Student: The target is the bacterial FAD assembly factor SdhE: MATYDRPGGVEDPLAEQRKRLRFRSWHRGTKEINHLLGTFADDWIERLDAGQLARYEALLENSDPDLYDWITARAPPPSEFDDLLVLMRSVQGKPVTT

The starting binder is a nanobody, numbered sequentially along its chain: QVQLQESGGGLVQAGGSLRLSCAASGRTDSLVLMGWYRQAPGKERELVATILRGGAAAYADSVRGRFTIARDNAKNTVYLQMNSLNPEDTAVYYCNAKRLNRPDFLVIDYWGQGTQVTVSS

Predicted starting complex, target first:
Amino acid sequence: MATYDRPGGVEDPLAEQRKRLRFRSWHRGTKEINHLLGTFADDWIERLDAGQLARYEALLENSDPDLYDWITARAPPPSEFDDLLVLMRSVQGKPVTT
Amino acid sequence: QVQLQESGGGLVQAGGSLRLSCAASGRTDSLVLMGWYRQAPGKERELVATILRGGAAAYADSVRGRFTIARDNAKNTVYLQMNSLNPEDTAVYYCNAKRLNRPDFLVIDYWGQGTQVTVSS
Repeated sequence: MATYDRPGGVEDPLAEQRKRLRFRSWHRGTKEINHLLGTFADDWIERLDAGQLARYEALLENSDPDLYDWITARAPPPSEFDDLLVLMRSVQGKPVTT
Repeated sequence: QVQLQESGGGLVQAGGSLRLSCAASGRTDSLVLMGWYRQAPGKERELVATILRGGAAAYADSVRGRFTIARDNAKNTVYLQMNSLNPEDTAVYYCNAKRLNRPDFLVIDYWGQGTQVTVSS
């Protein structure tokens, strides 16, 4: 069973990466993208495993217009981001662009 | 094509536990997200718990700390362990799986037929 909670006392070797990615998620070029990525990161950055974090980091290297199009289903994401994009669309509780 | 079959529902007293199972069959390697939703009479279907293929999970606030979702990728099965049940948990629980349809970029949802969970006071 995988959860976002770690056993007590175990240091997270990815903690610095998670903090940096959370910061980068909130500090993009537009208020709307900041909100979309930032709220996702606040909920999920602690829950992603090492491979998912690496792909999220790669996702954040893309332009705001590309990210917006992928999140709002106006263009296909590169297939390596399918799980993250489906997750973003499915669990935020508020529509991104509908 | 993906088919989802739920099991494990039933009647339980408040404070009790149940474990739901959902077995996926068909083309399951494309499923990126699986989870459980529930719908009580007169209410809209709501997300209960969801899990990525890699095991990262999220929960609705109303079930956090009481429910645990787990995924066995080898068996293509997702489980929902429900502890400390109360009457407000009474609902039909639906297994859900999602994949991205590449030609049109839309999320495709697959649903089970639902399993009833009834918690008596």

Where do they meet?

Tutor: All structures and binding outcomes here are computer predictions, not measurements. The nanobody's CDR2 loop covers the target's helical Trp44 and Arg47. CDR1 lies against Asp83, Val86 and Leu87, while CDR3 reaches Asp82, Val86, Arg89 and the loop from Arg74 to Ser79. Substitutions are always in the binder, and the residues they contact belong to the target.

Student: Ala57 in CDR2 only grazes Tyr4, Trp44 and Arg47. Could Ala57→Thr loosen the binder's grip?

Tutor: No, the predicted grip stays about the same. Threonine also just brushes Trp44 and Arg47, so its hydroxyl apparently finds little to do. The starting sequence remains our working design.

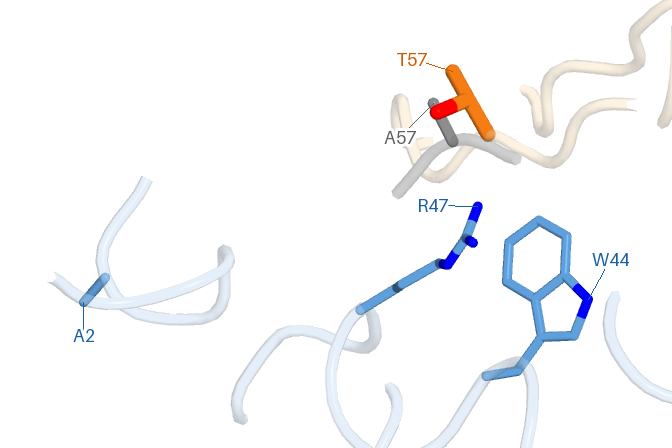
Ala57→Thr near the target's Trp44 and Arg47, with the old side chain gray, the new one orange and target residues blue. Here and below, any dashes link polar atoms that lie close in one sampled model; the text goes by what most predictions agree on, which may be fewer bonds.

Student: Val107 in CDR3 rests on Val86. What's the binding outcome of Val107→Thr?

Tutor: A predicted improvement, which we keep. Thr107 hydrogen-bonds to Arg89, and the binder's Leu52 gains contact with Asp83. Threonine is shaped like valine but has a hydroxyl, which probably suits this polar neighbor.

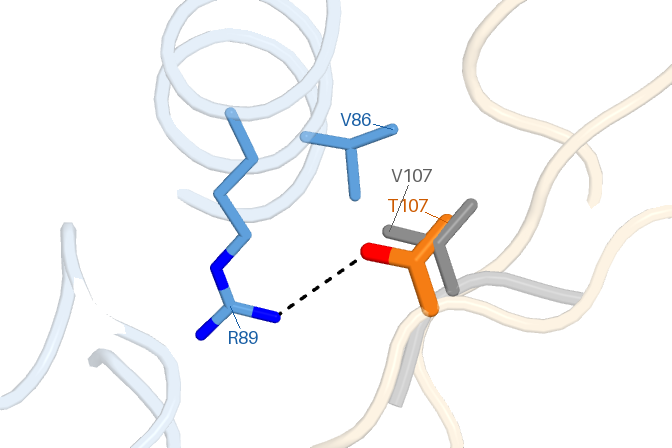
Val107→Thr with the target's Val86 and Arg89.

Student: Arg102 in CDR3 forms a salt bridge with Asp82, hydrogen-bonds to Pro77's backbone and lies against Ser79. After Arg102→Trp, does binding go down?

Tutor: Yes, predicted binding falls steeply, and no reliable pose emerges. Tryptophan has neither arginine's charge nor its flexible reach, so it likely cannot serve both partners. Arg102 stays.

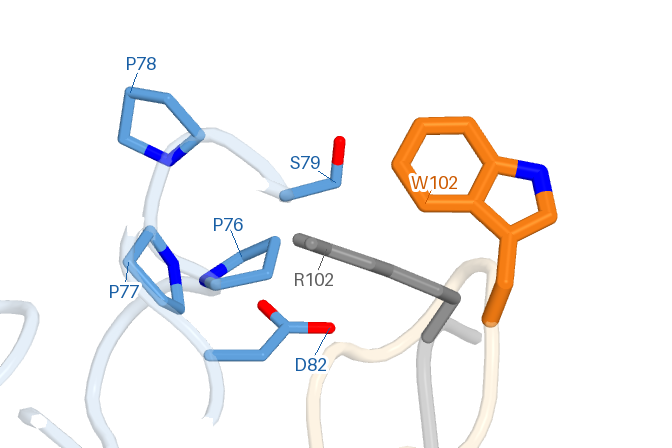
Arg102→Trp, overlaid on the earlier pose, with the target's Pro77, Ser79 and Asp82.

Student: Val32 in CDR1 sits against Asp82, Asp83 and Val86. Does Val32→Lys cost us anything?

Tutor: Yes, a great deal of predicted binding, and the binder's placement becomes uncertain. Despite the nearby aspartates, a long charged chain may fit poorly where compact valine meets Val86. We keep valine.

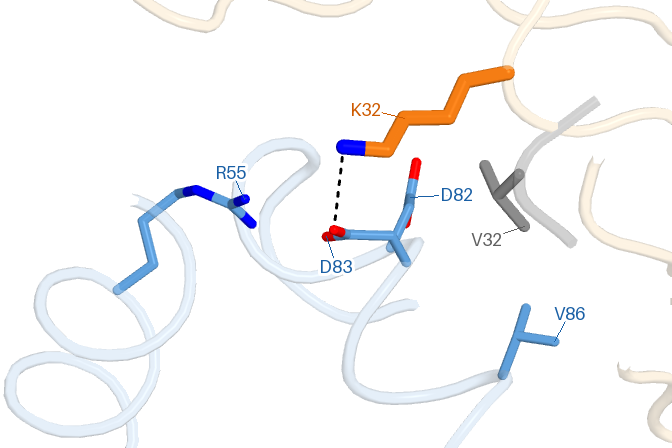
Val32→Lys with the target's Asp82, Asp83 and Val86.

Student: Lys98 in CDR3 also leans on Val86. Could Lys98→Tyr weaken the hold?

Tutor: Yes, the modelled hold is far weaker, with no dependable pose. Perhaps a rigid ring cannot fit where lysine can bend. The working design is unchanged.

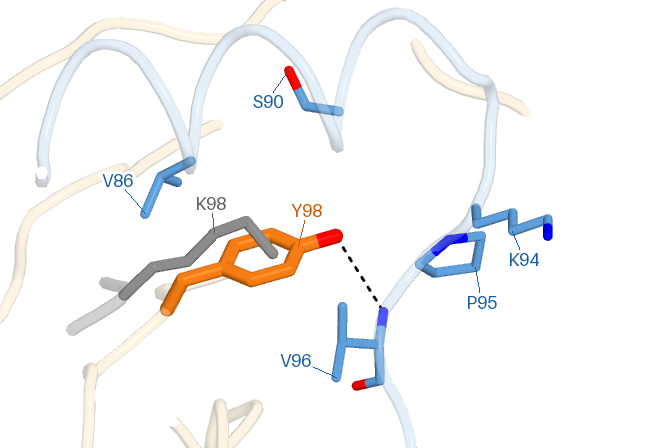
Lys98→Tyr near the target's Val86, Ser90 and Lys94.

Student: Gly54 in CDR2 skims Asp49 and Gln52, Thr107 bonds to Arg89, and CDR3's Asn101 and Asp109 have no steady partners. What comes of Gly54→Asn + Asn101→Gly + Thr107→Val + Asp109→Ser?

Tutor: A predicted reduction, without a trustworthy pose, so we drop this mutant. Restoring valine removes the hydroxyl that helped earlier, which may contribute, but the four effects cannot be separated.

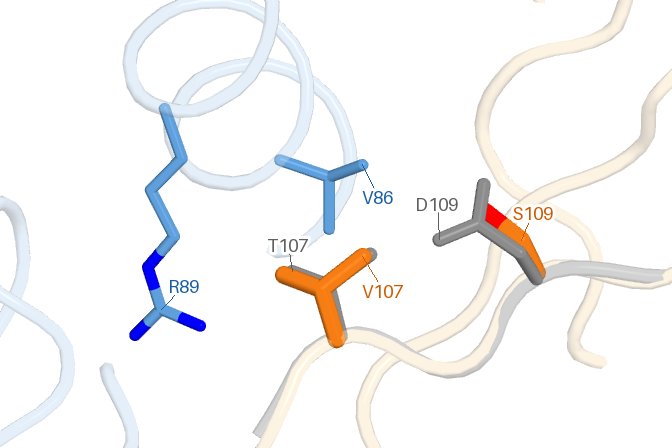
Thr107→Val + Asp109→Ser, overlaid on the earlier pose, with the target's Val86 and Arg89.

Student: Ala58 in CDR2 touches Trp44 and Arg47. Does binding decline after Ala58→Asn?

Tutor: No, it is predicted to rise, and Asn58 joins the working design. It stays against Trp44 and hydrogen-bonds to Asp43's backbone. That bond plausibly outweighs two losses: the binder's Leu52 leaves Asp83, and its Ala57 loses a backbone hydrogen bond to Arg47.

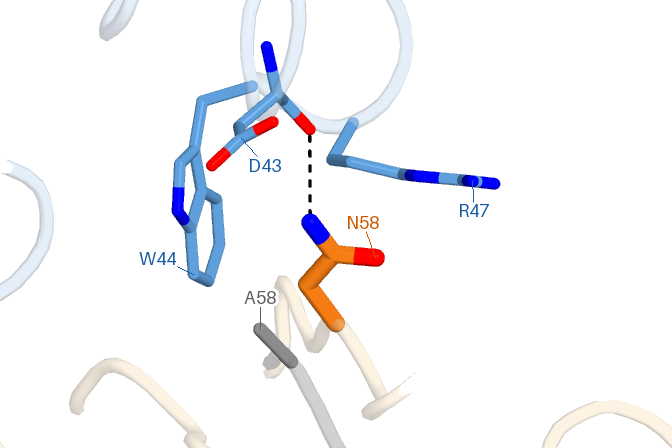
Ala58→Asn with the target's Asp43, Trp44 and Arg47.

Student: With Asn58 now engaging Asp43 and Trp44, is there a price for Asn58→Val?

Tutor: Yes, a large predicted loss, so asparagine stays. Valine still meets Trp44, but its side chain cannot hydrogen-bond. Alanine couldn't either, so valine's branching may be an extra burden.

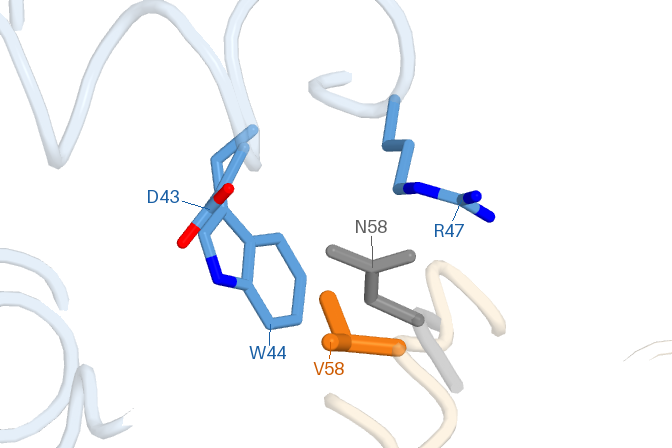
Asn58→Val beside the target's Asp43, Trp44 and Arg47.

Student: Leu33 in CDR1 covers Val86 and Leu87. In CDR3, Phe105 lies along Ala73 through Pro76 while its backbone bonds to Arg89, Leu106 grazes Ala73 and Arg89, and Thr107 bonds to Arg89. Could Leu33→Asp + Phe105→Leu + Leu106→Tyr + Thr107→Ile loosen the grip?

Tutor: Yes, the computed grip loosens greatly, no pose is convincing, and we keep none of them. Putting a charge against a hydrophobic patch and removing the Thr107 hydroxyl are both plausible causes, though neither is isolated.

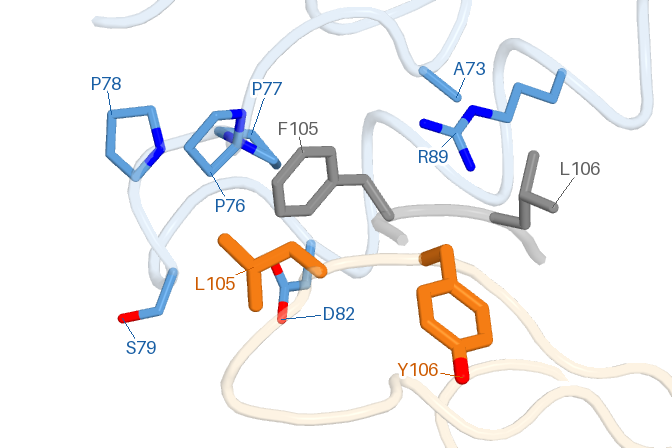
Phe105→Leu + Leu106→Tyr, overlaid on the earlier pose, near the target's Ala73, Pro76 and Arg89.

Student: Phe105 still has those loop contacts and its backbone bond. What's the outcome of Phe105→Met alone?

Tutor: Lower predicted binding, so we pass on it. Methionine keeps the backbone bond to Arg89 and touches Ala73, Pro76 and Pro77, but leaves Arg74 and Ala75. The binder's Leu33 also loses Val86. The cost may come from this shifted packing rather than from any need for a ring.

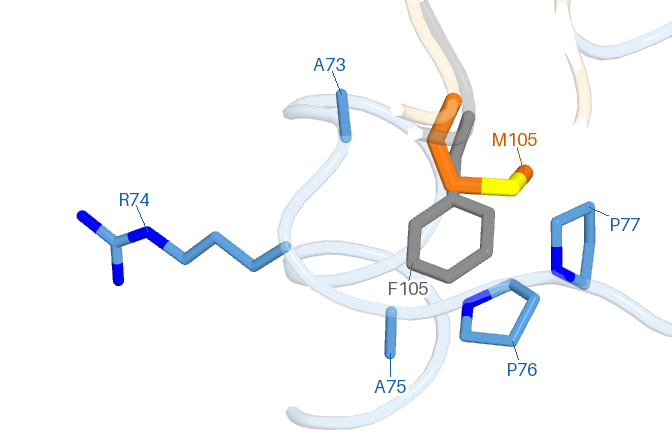
Phe105→Met along the target's loop from Ala73 to Pro77.

Student: Ala56 in CDR2 lightly touches Trp44, Arg47 and Gln52. Does binding drop with Ala56→Val?

Tutor: Yes, sharply in the prediction, leaving no credible pose. Such light contacts don't explain it, though there may be no room for a branched side chain. Alanine stays.

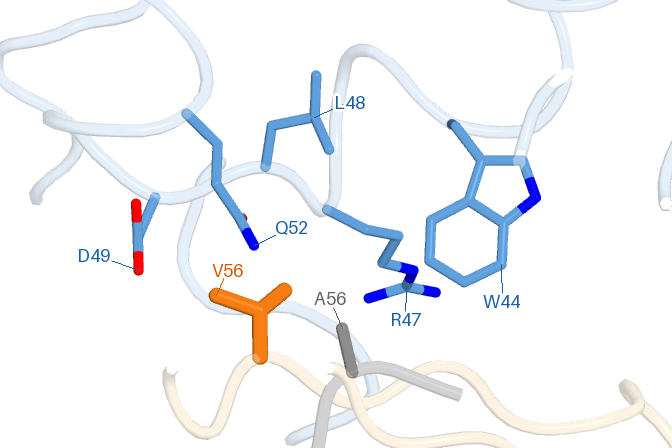
Ala56→Val among the target's Trp44, Arg47 and Gln52.

Student: Gly54 now has no steady partner. Lys98 rests on Val86, its neighbor Arg99 brushes it, and Phe105 still lines the loop and bonds to Arg89. Does Gly54→Asn + Lys98→Ala + Arg99→Tyr + Phe105→Ala cost us binding?

Tutor: No, predicted binding increases, and all four enter the working design. Asn54 hydrogen-bonds to Asp49 and Gln52. Ala98 grazes Val86 and Lys94, and Tyr99 just reaches Val86. Ala105 sits on Ala75 and Pro76, keeping the backbone bond to Arg89. The binder's Tyr37 and Asp109 now contact the target's Lys94, Asp109 through a salt bridge.

Trimming Lys98 may clear space and repelling charge for Lys94, but no single substitution can take the credit. Asn54 was also in an earlier mutant that fared worse, so its company matters.

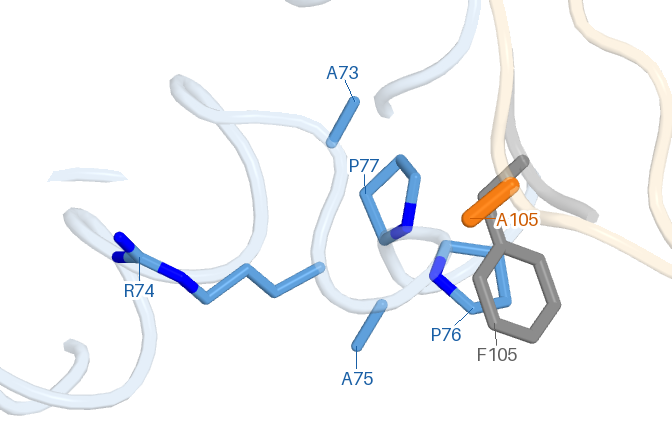
Phe105→Ala along the target's loop from Ala73 to Pro77.

Student: Asp104 in CDR3 hardly reaches Ala73. Could Asp104→Thr weaken the hold?

Tutor: No, the predicted hold tightens, and we carry it forward. Threonine touches Ala73 just as lightly, so the contacts don't explain the gain.

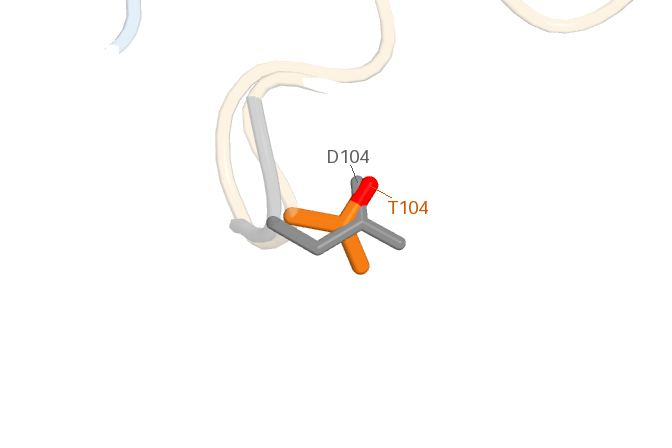
Close-up of Asp104→Thr, with no target residue near enough to draw.

Student: Leu52 in CDR2 nestles against Trp44 and Leu87. What happens to binding with Leu52→Tyr?

Tutor: A large predicted reduction, with no settled pose. Leucine seems to fit this hydrophobic spot, whereas tyrosine's ring and hydroxyl probably crowd it. Leu52 stays.

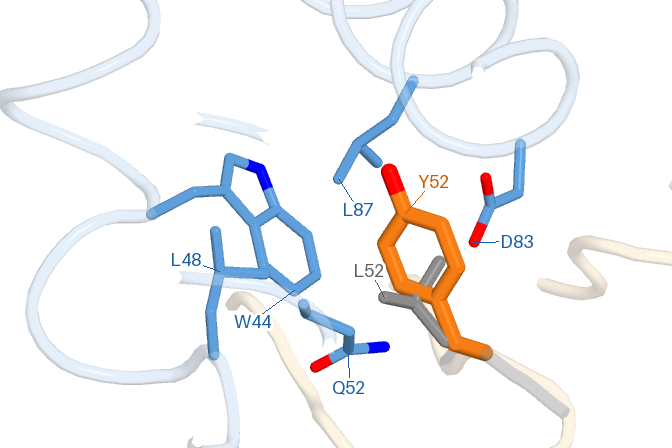
Leu52→Tyr, overlaid on the earlier pose, with the target's Trp44 and Leu87.

Student: Tyr99 makes only glancing contact with Val86. After Tyr99→His, does binding go down?

Tutor: No, it is expected to stay about level. Histidine makes the same faint contact, suggesting that the choice between these rings matters little. We retain tyrosine.

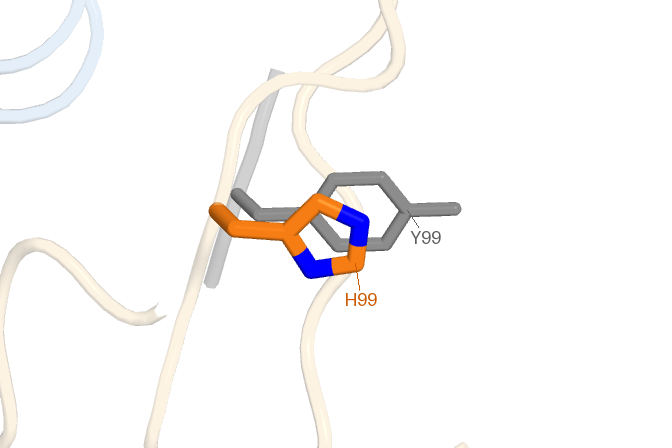
Close-up of Tyr99→His, with no target residue near enough to draw.

Student: In this working design, Asn58 bonds to Asp43's backbone and touches Trp44 and Arg47. Does Asn58→Val cost anything here?

Tutor: Yes, predicted binding again falls heavily. Only the Trp44 contact survives, and seeing this in both backgrounds supports a role for the amide's hydrogen bond. We keep asparagine.

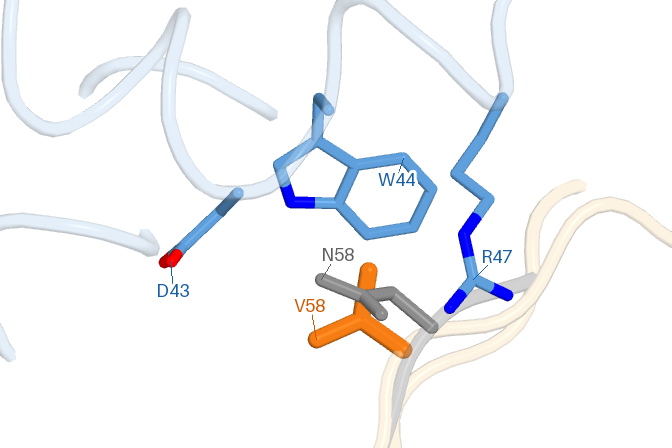
Asn58→Val with the target's Asp43, Trp44 and Arg47.

Student: Which design comes out best overall?

Tutor: The one carrying Gly54→Asn + Ala58→Asn + Lys98→Ala + Arg99→Tyr + Asp104→Thr + Phe105→Ala + Val107→Thr. It is predicted to bind far better than the start, with a confidently modelled interface.

Its sequence is: QVQLQESGGGLVQAGGSLRLSCAASGRTDSLVLMGWYRQAPGKERELVATILRNGAANYADSVRGRFTIARDNAKNTVYLQMNSLNPEDTAVYYCNAAYLNRPTALTIDYWGQGTQVTVSS

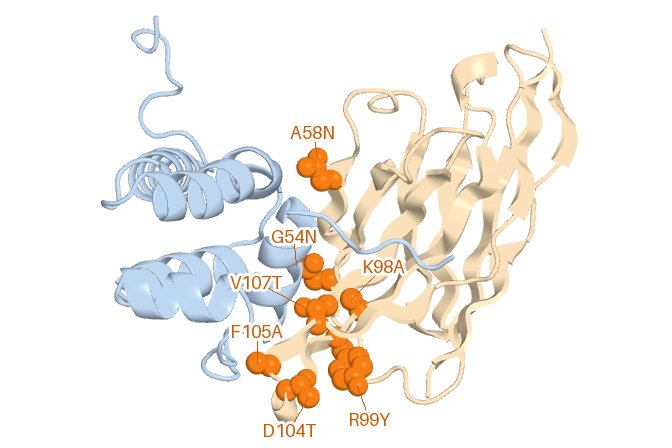
The whole final complex, with the target pale blue, the binder pale orange and side chains that differ from the start as orange spheres.

Student: So what does this target want from a binder?

Tutor: The predictions favor modestly sized hydrophobic side chains over the target's Trp44, Val86 and Leu87, supplied by the binder's Val32, Leu33, Leu52 and Leu100. Around these, they favor well-placed polar partners: Arg102 for Asp82 and Pro77's backbone, Asn58 for Asp43's backbone, and Thr107 for Arg89. Asn54 facing Asp49 and Gln52, and Asp109 facing Lys94, fit that pattern, though neither is tested alone. Alanine suffices at binder positions 98 and 105 in the final combination, and threonine is preferred to aspartate at 104 for unclear reasons.

They argue against bulky rings at binder positions 52, 98 and 102, lysine at 32, valine at 56 or 58, and methionine in place of Phe105.